The target, the putative peroxiredoxin Rv1608c of Mycobacterium tuberculosis: MKTGDTVADFELPDQTGTPRRLSVLLSDGPVVLFFYPAAMTPGCTKEACHFRDLAKEFAEVRASRVGISTDPVRKQAKFAEVRRFDYPLLSDAQGTVAAQFGVKRGLLGKLMPVKRTTFVIDTDRKVLDVISSEFSMDAHADKALATLRAIRSG

The starting design, a 64-residue minibinder: GPFDRVFELLAEVVRRIKRGDRDPASIQAASRRAYYEGERLVRSPPQAAELERRMRRFFARALQ

In silico complex, binder last:
């Protein structure tokens, strides 16, 4: 999945078990979908907290923040509760959506954690930007926001 | 170098896969140890980029 690609629609439960469909989320504006390898780890916590702390900035560009991992709903619920996330954390327990986005690793990708990757998706389901960084935790939100600001300003 | 332990841990993951250890939970746990070590060692964005580039090269060779 790369800039300019069209994302097929999908539906996954969030941390409360509520089904969330990409096309419904996009009806409110662009979606910043960020894949993280494992809930409640230090790196994933830093990344998700940074997205949380930028709530006003993302609201200014009318973008929704949406986290996604292969963790089950129960673990996403605990992650969101402990860190007080104000946005959905999607449970991709079968890794189907991760495979759709190409964030599984190689031929044995279901055996490895997903790549830490963020997709900026416009309302027409087109990918505006792809941010890939395993160890620069703040870069995902910062670059996504920069892309959305550039489009809005320009 | 500063990331030697990361690549020791990743090499163990590849060895497990190659000898037929395909339990997803076991492989994911072993992989997470390598990523946690990388998270602990990286102190700057340039270091993060370098480690990521080296990891891409490592997996490209290991999966051929």
């Amino acid at each position: 999945m790369k800039t300019g690609d069209t994302v097929a629609d999908f539906e996954l439960p969030d941390q409360t078990g509520t089904p969330r469909r990409l096309s419904v989320l996009l009806s409110d504006g662009p979606v910043v979908l960020f894949f993280y390898p494992a809930a409640m780890t230090p790196g994933c916590t830093k990344e998700a907290c940074h997205f949380r702390d930028l709530a006003k900035e993302f609201a200014e560009v009318r973008a929704s923040r949406v986290g996604i991992s292969t963790d089950p709903v129960r673990k996403q619920a605990k992650f969101a509760e402990v860190r007080r996330f104000d946005y959905p954390l999607l449970s991709d327990a079968q890794g189907t959506v991760a495979a759709q986005f190409g964030v599984k690793r190689g031929l044995l990708g279901k055996l490895m954690p997903v790549k830490r990757t963020t997709f900026v998706i416009d309302t027409d389901r087109k990918v505006l930007d792809v941010i890939s960084s395993e160890f620069s935790m703040d870069a995902h939100a910062d670059k996504a926001l920069a892309t959305l600001r550039a489009i809005r300003s320009g | 170098g500063p990331f030697d332990r990361v690549f020791e841990l990743l090499a163990e993951v590849v060895r497990r896969i190659k000898r037929g250890d395909r339990d997803p939970a076991s492989i994911q746990a072993a992989s997470r140890r390598a990523y946690y070590e990388g998270e602990r060692l990286v102190r700057s964005p340039p270091q993060a980029a370098e480690l990521e580039r080296r990891m891409r090269r490592f997996f490209a060779r290991a999966l051929q």

The site consisted mostly of target loops. On one side, the target's Phe135 was surrounded by binder residues Tyr35, Glu39, Val42, Ala48, Leu51, Glu52 and Met55. On the other, the binder's second helix lay across a nonpolar stretch formed by the target's Leu111, Met112 and Pro113. All structures and effects on binding described here were computed, not measured. Each variant was compared with the baseline, the best design up to that point.

The first variant, S31T with L51M, was predicted to leave binding about the same. In the baseline, binder Ser31 rested against the target's Met112 and Pro113, and binder Leu51 against Phe135. The variant could not be placed reliably on the target, so its contacts were unknown.

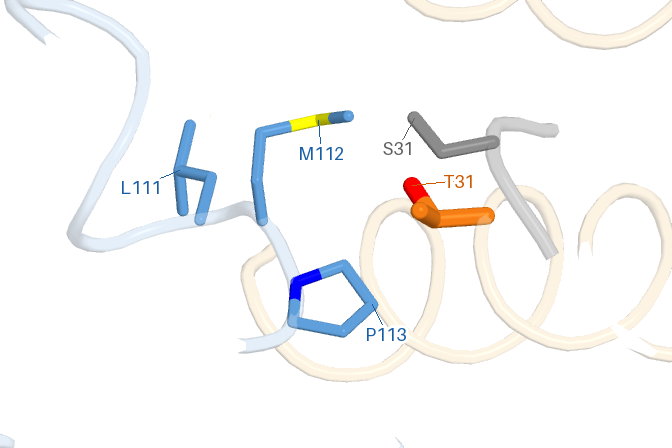
S31T beside the target's Leu111, Met112 and Pro113, with the old side chain in gray, the new one in orange and target residues in blue. Here and below, any dashes link polar atoms that lie close in one sampled model; some don't hold up in repeat predictions, and the text doesn't count them.

V42I made no appreciable difference to predicted binding. Val42, in a binder loop, touched the target's Phe135. Isoleucine kept the branched, nonpolar character, but the model was too uncertain to show where its extra carbon went.

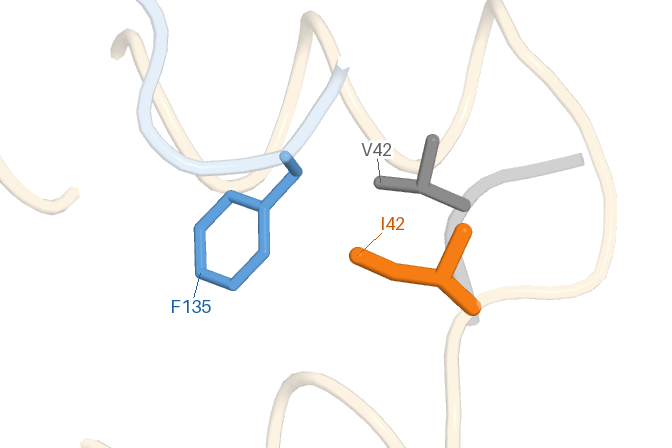
V42I near the target's Phe135.

Together, P24L and Y36I left modelled binding level. In the second helix, Leu24 kept proline's contact with the target's Leu111, while Ile36 gave up tyrosine's contact with the target's Thr41. New hydrogen bonds from binder Gln28 and Ser31 to the target backbone brought no net benefit.

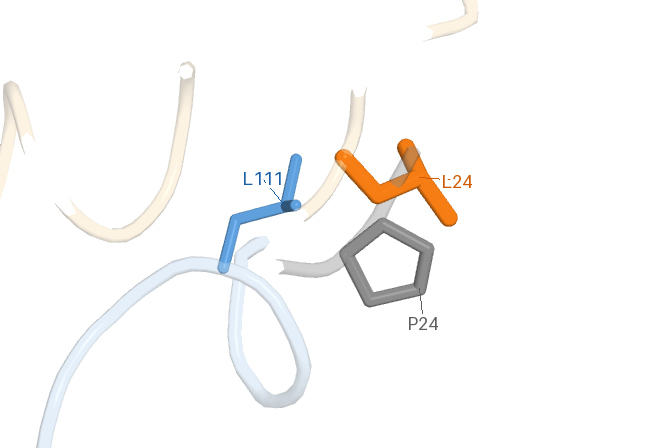
P24L beside the target's Leu111, with the old binder overlaid on the new pose.

R32L was predicted to diminish binding. Arg32, in the second helix, lay against the target's Ala38 and near its Lys75. Removing one of two neighboring positive charges might have seemed helpful, and with no dependable pose for the variant, the loss went unexplained.

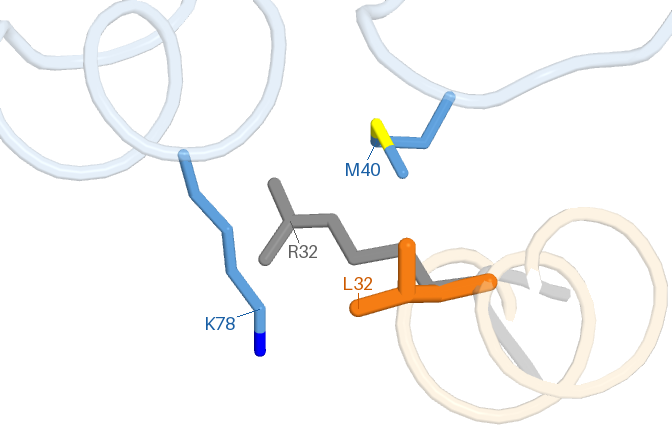
R32L with the target's Met40 and Lys78, the old binder overlaid on the new pose.

With R22W, computed binding stayed much as it was. Arg22 sat in a binder loop without lasting contact with the target, and the uncertain model could not show whether tryptophan found any.

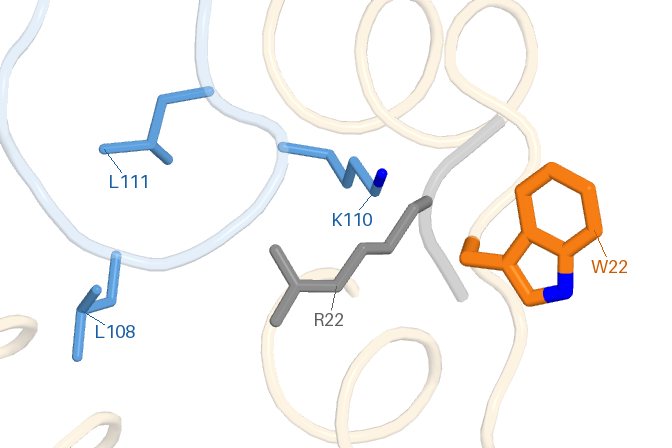
R22W with the target's Leu108, Lys110 and Leu111.

Predicted binding diminished with E52H. From the third helix, Glu52 had hydrogen-bonded to the target's Ser133 and to the backbone of Glu134 and Phe135. Histidine probably could not replace a carboxylate that accepted several hydrogen bonds at once, although its own placement was unresolved.

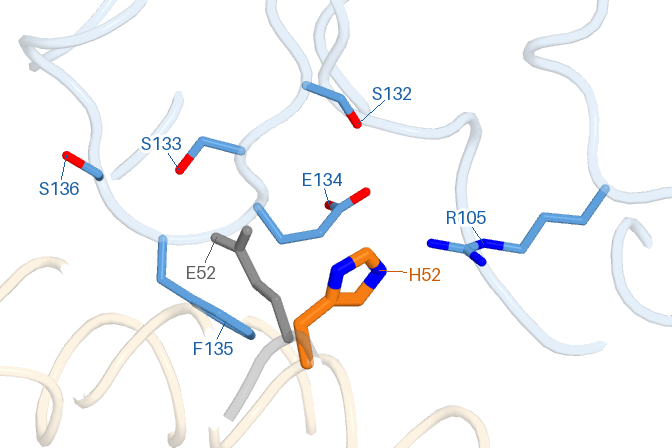
E52H with the target's Arg105 and the stretch from Ser132 to Ser136.

P45T was predicted to be neutral. Pro45, in the third helix, only grazed the target's Ser136, whereas threonine hydrogen-bonded to it. The binder also shifted, and its Ile17 lost touch with the target's Leu108, so gains and losses may have cancelled.

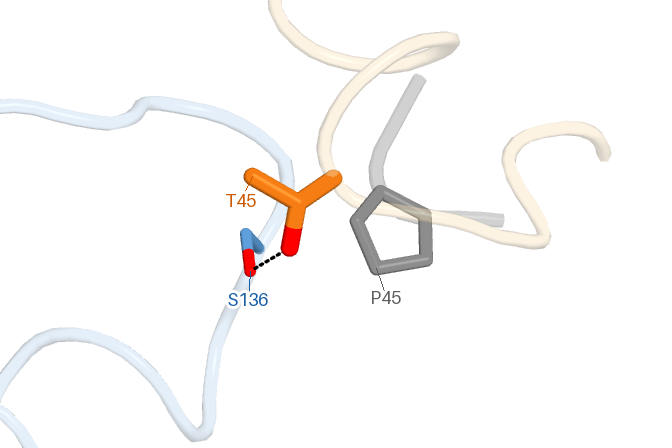
P45T beside the target's Ser136.

M55I neither boosted nor diminished modelled binding. Both side chains reached from the third helix to the target's Phe135, suggesting that either nonpolar shape could serve. The starting design remained the baseline.

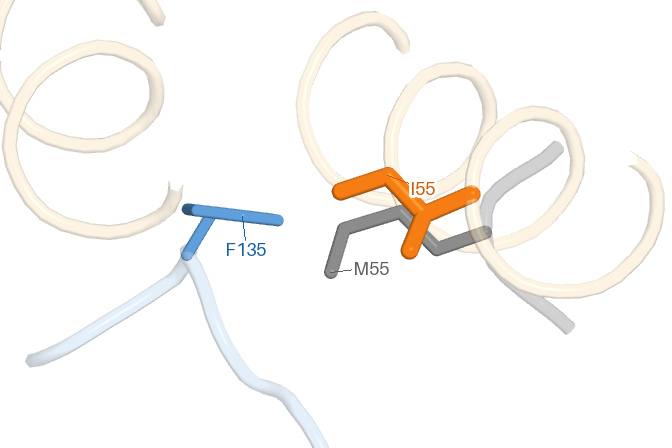
M55I beside the target's Phe135.

P24E was predicted to boost binding and became the baseline. Binder Pro24 had leaned on the target's Leu111, while glutamate only brushed Leu111 and Lys110. These contacts did not explain the gain well. Attraction to the lysine may have helped, as may the loss of the close approach between binder Arg32 and the target's Lys75.

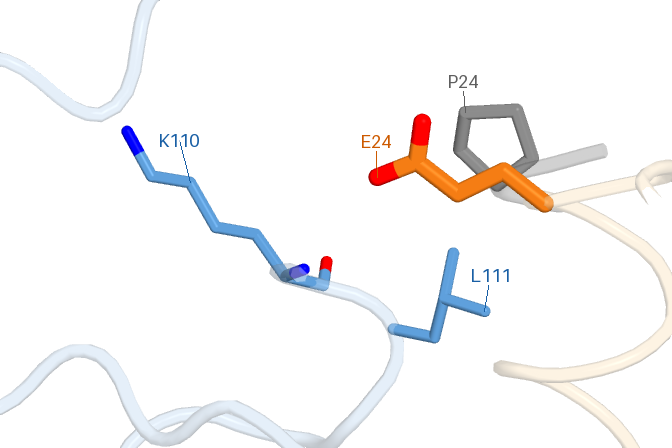
P24E near the target's Lys110 and Leu111.

On this baseline, Q28M left predicted binding essentially unchanged and was set aside. Gln28, in the second helix, had skimmed the target's Leu111 and Met112, whereas methionine settled against both and against Pro113. Binder Ile17 and Leu63 lost contact with the target's Leu107, perhaps offsetting the closer fit.

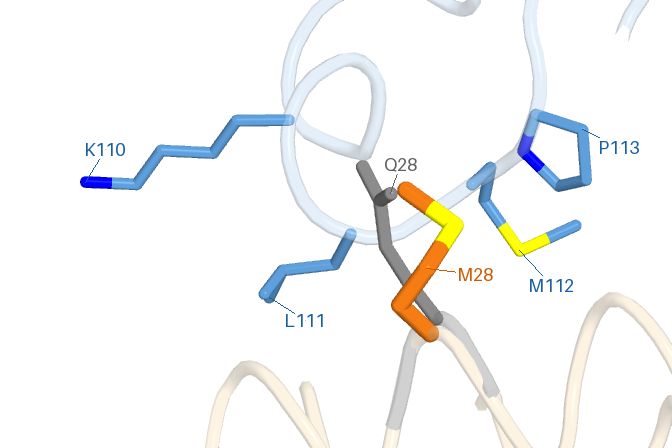
Q28M with the target's Lys110, Leu111, Met112 and Pro113.

E39S probably diminished binding, according to the prediction. In the second helix, Glu39 formed a salt bridge with the target's Arg116, hydrogen-bonded to the Gly43 backbone, and lay against Phe135 and Met137. Short, uncharged serine lost both polar links and scarcely reached the nonpolar pair. Binder Glu52 also lost some of its hydrogen bonds.

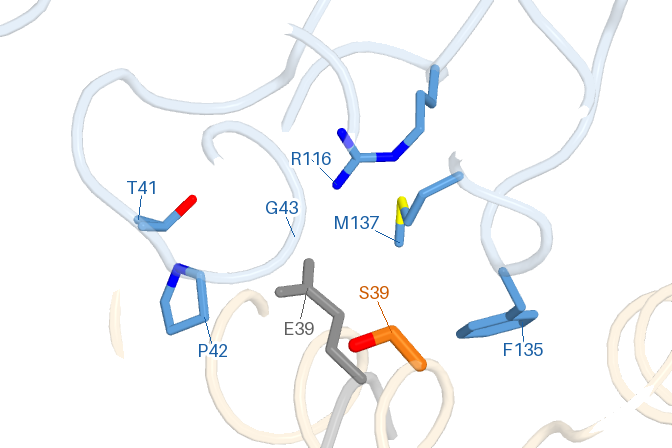
E39S with target residues including Gly43, Arg116, Phe135 and Met137.

E52D boosted predicted binding and was carried forward. Binder Asp52 kept the hydrogen bonds to the target's Ser133 and the Glu134 and Phe135 backbone, despite less packing, and binder Phe59 gained contact with the target's Arg105. The shorter side chain may have presented the same carboxylate with less flexibility to lose on binding.

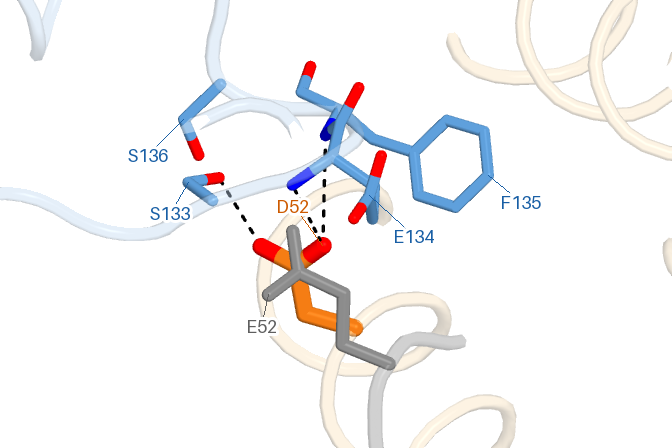
E52D beside the target's Ser133, Glu134, Phe135 and Ser136.

Pairing Q28M with Y35F was predicted to boost binding greatly, and both second-helix changes entered the baseline. Where Gln28 had met only the target's Pro113, Met28 also covered Leu111 and Met112. Phe35 lost tyrosine's hydrogen bond to the target's Arg105 but nestled against Arg105, Pro113 and Glu134, so a more continuous nonpolar face may have formed. Q28M alone had been neutral on an earlier baseline, which pointed to Y35F or to the combination, but Y35F was not tested by itself.

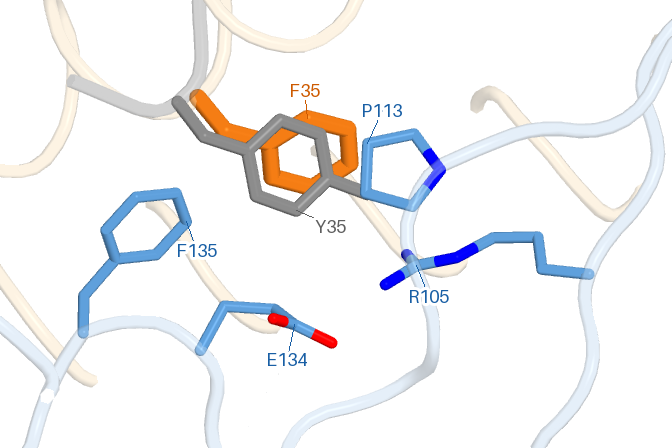
Y35F among the target's Arg105, Pro113, Glu134 and Phe135.

D52K sharply diminished computed binding. Binder Asp52 had hydrogen-bonded to the target loop from Ser133 to Phe135, and no trustworthy pose emerged with lysine. Long, positive and unable to accept hydrogen bonds, its side chain was presumably an even poorer substitute for a carboxylate than histidine.

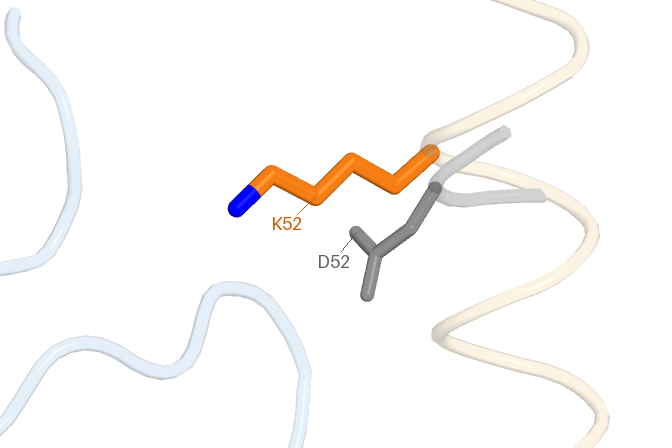
D52K, with the old binder overlaid on the new pose and no target residue near enough to draw.

The variant carrying M55A and A62W was predicted to diminish binding slightly. In the third helix, Ala55 retained little of methionine's contact with the target's Phe135, while Trp62 pressed against the target's Leu107 and Leu108, which alanine had hardly reached. The loss at Phe135 may have outweighed that gain, though the two changes were not separated.

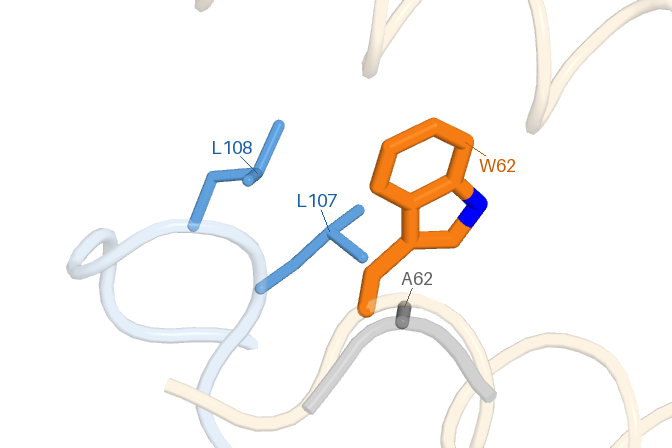
A62W beside the target's Leu107 and Leu108.

Predicted binding held steady with D21Q and L63I, and neither was kept. At binder loop position 21, both side chains only glanced off the target's Lys110. In the third helix, Ile63 just reached the target's Gly106, where leucine had made no stable contact. A salt bridge that binder Glu24 had by then formed with Lys110 was lost without evident cost.

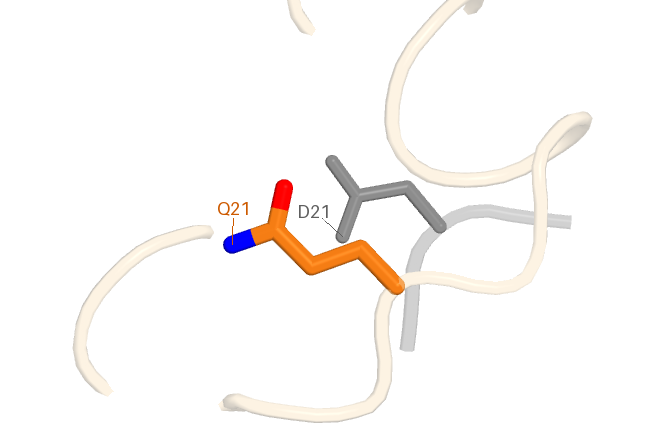
D21Q, with no target residue near enough to draw.

The best design combined P24E, Q28M, Y35F and E52D, and was predicted to bind far better than the start, with a confidently modelled interface: GPFDRVFELLAEVVRRIKRGDRDEASIMAASRRAFYEGERLVRSPPQAAELDRRMRRFFARALQ

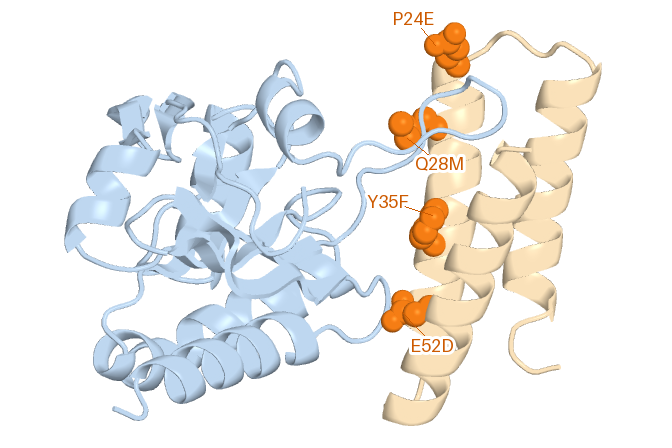
The final complex, with the target in pale blue, the binder in pale orange and the changed side chains as orange spheres.

Overall, the predictions favored a binder with two acidic anchors set in a nonpolar face. Position 52 called for a carboxylate, preferably aspartate, facing the target's Ser133 and the adjoining backbone. Position 39 probably needed glutamate's reach and charge to engage the target's Arg116 and Gly43. At the edge, glutamate was also favored at position 24, near the target's Lys110.

For the nonpolar face, the models favored binder Met28 and Phe35 together, spanning the target's Leu111 to Pro113 and Arg105. Binder Val42, Ala48, Leu51 and Met55 enclosed the target's Phe135, with isoleucine tolerated at 42 or 55, while binder Val14, Ile17, Phe58 and Phe59 gathered around the target's Leu107. Extra contacts did not by themselves ensure a predicted gain. The predictions disfavored histidine and especially lysine at 52, leucine in place of Arg32, probably serine at 39 and, mildly, alanine at 55 paired with tryptophan at 62.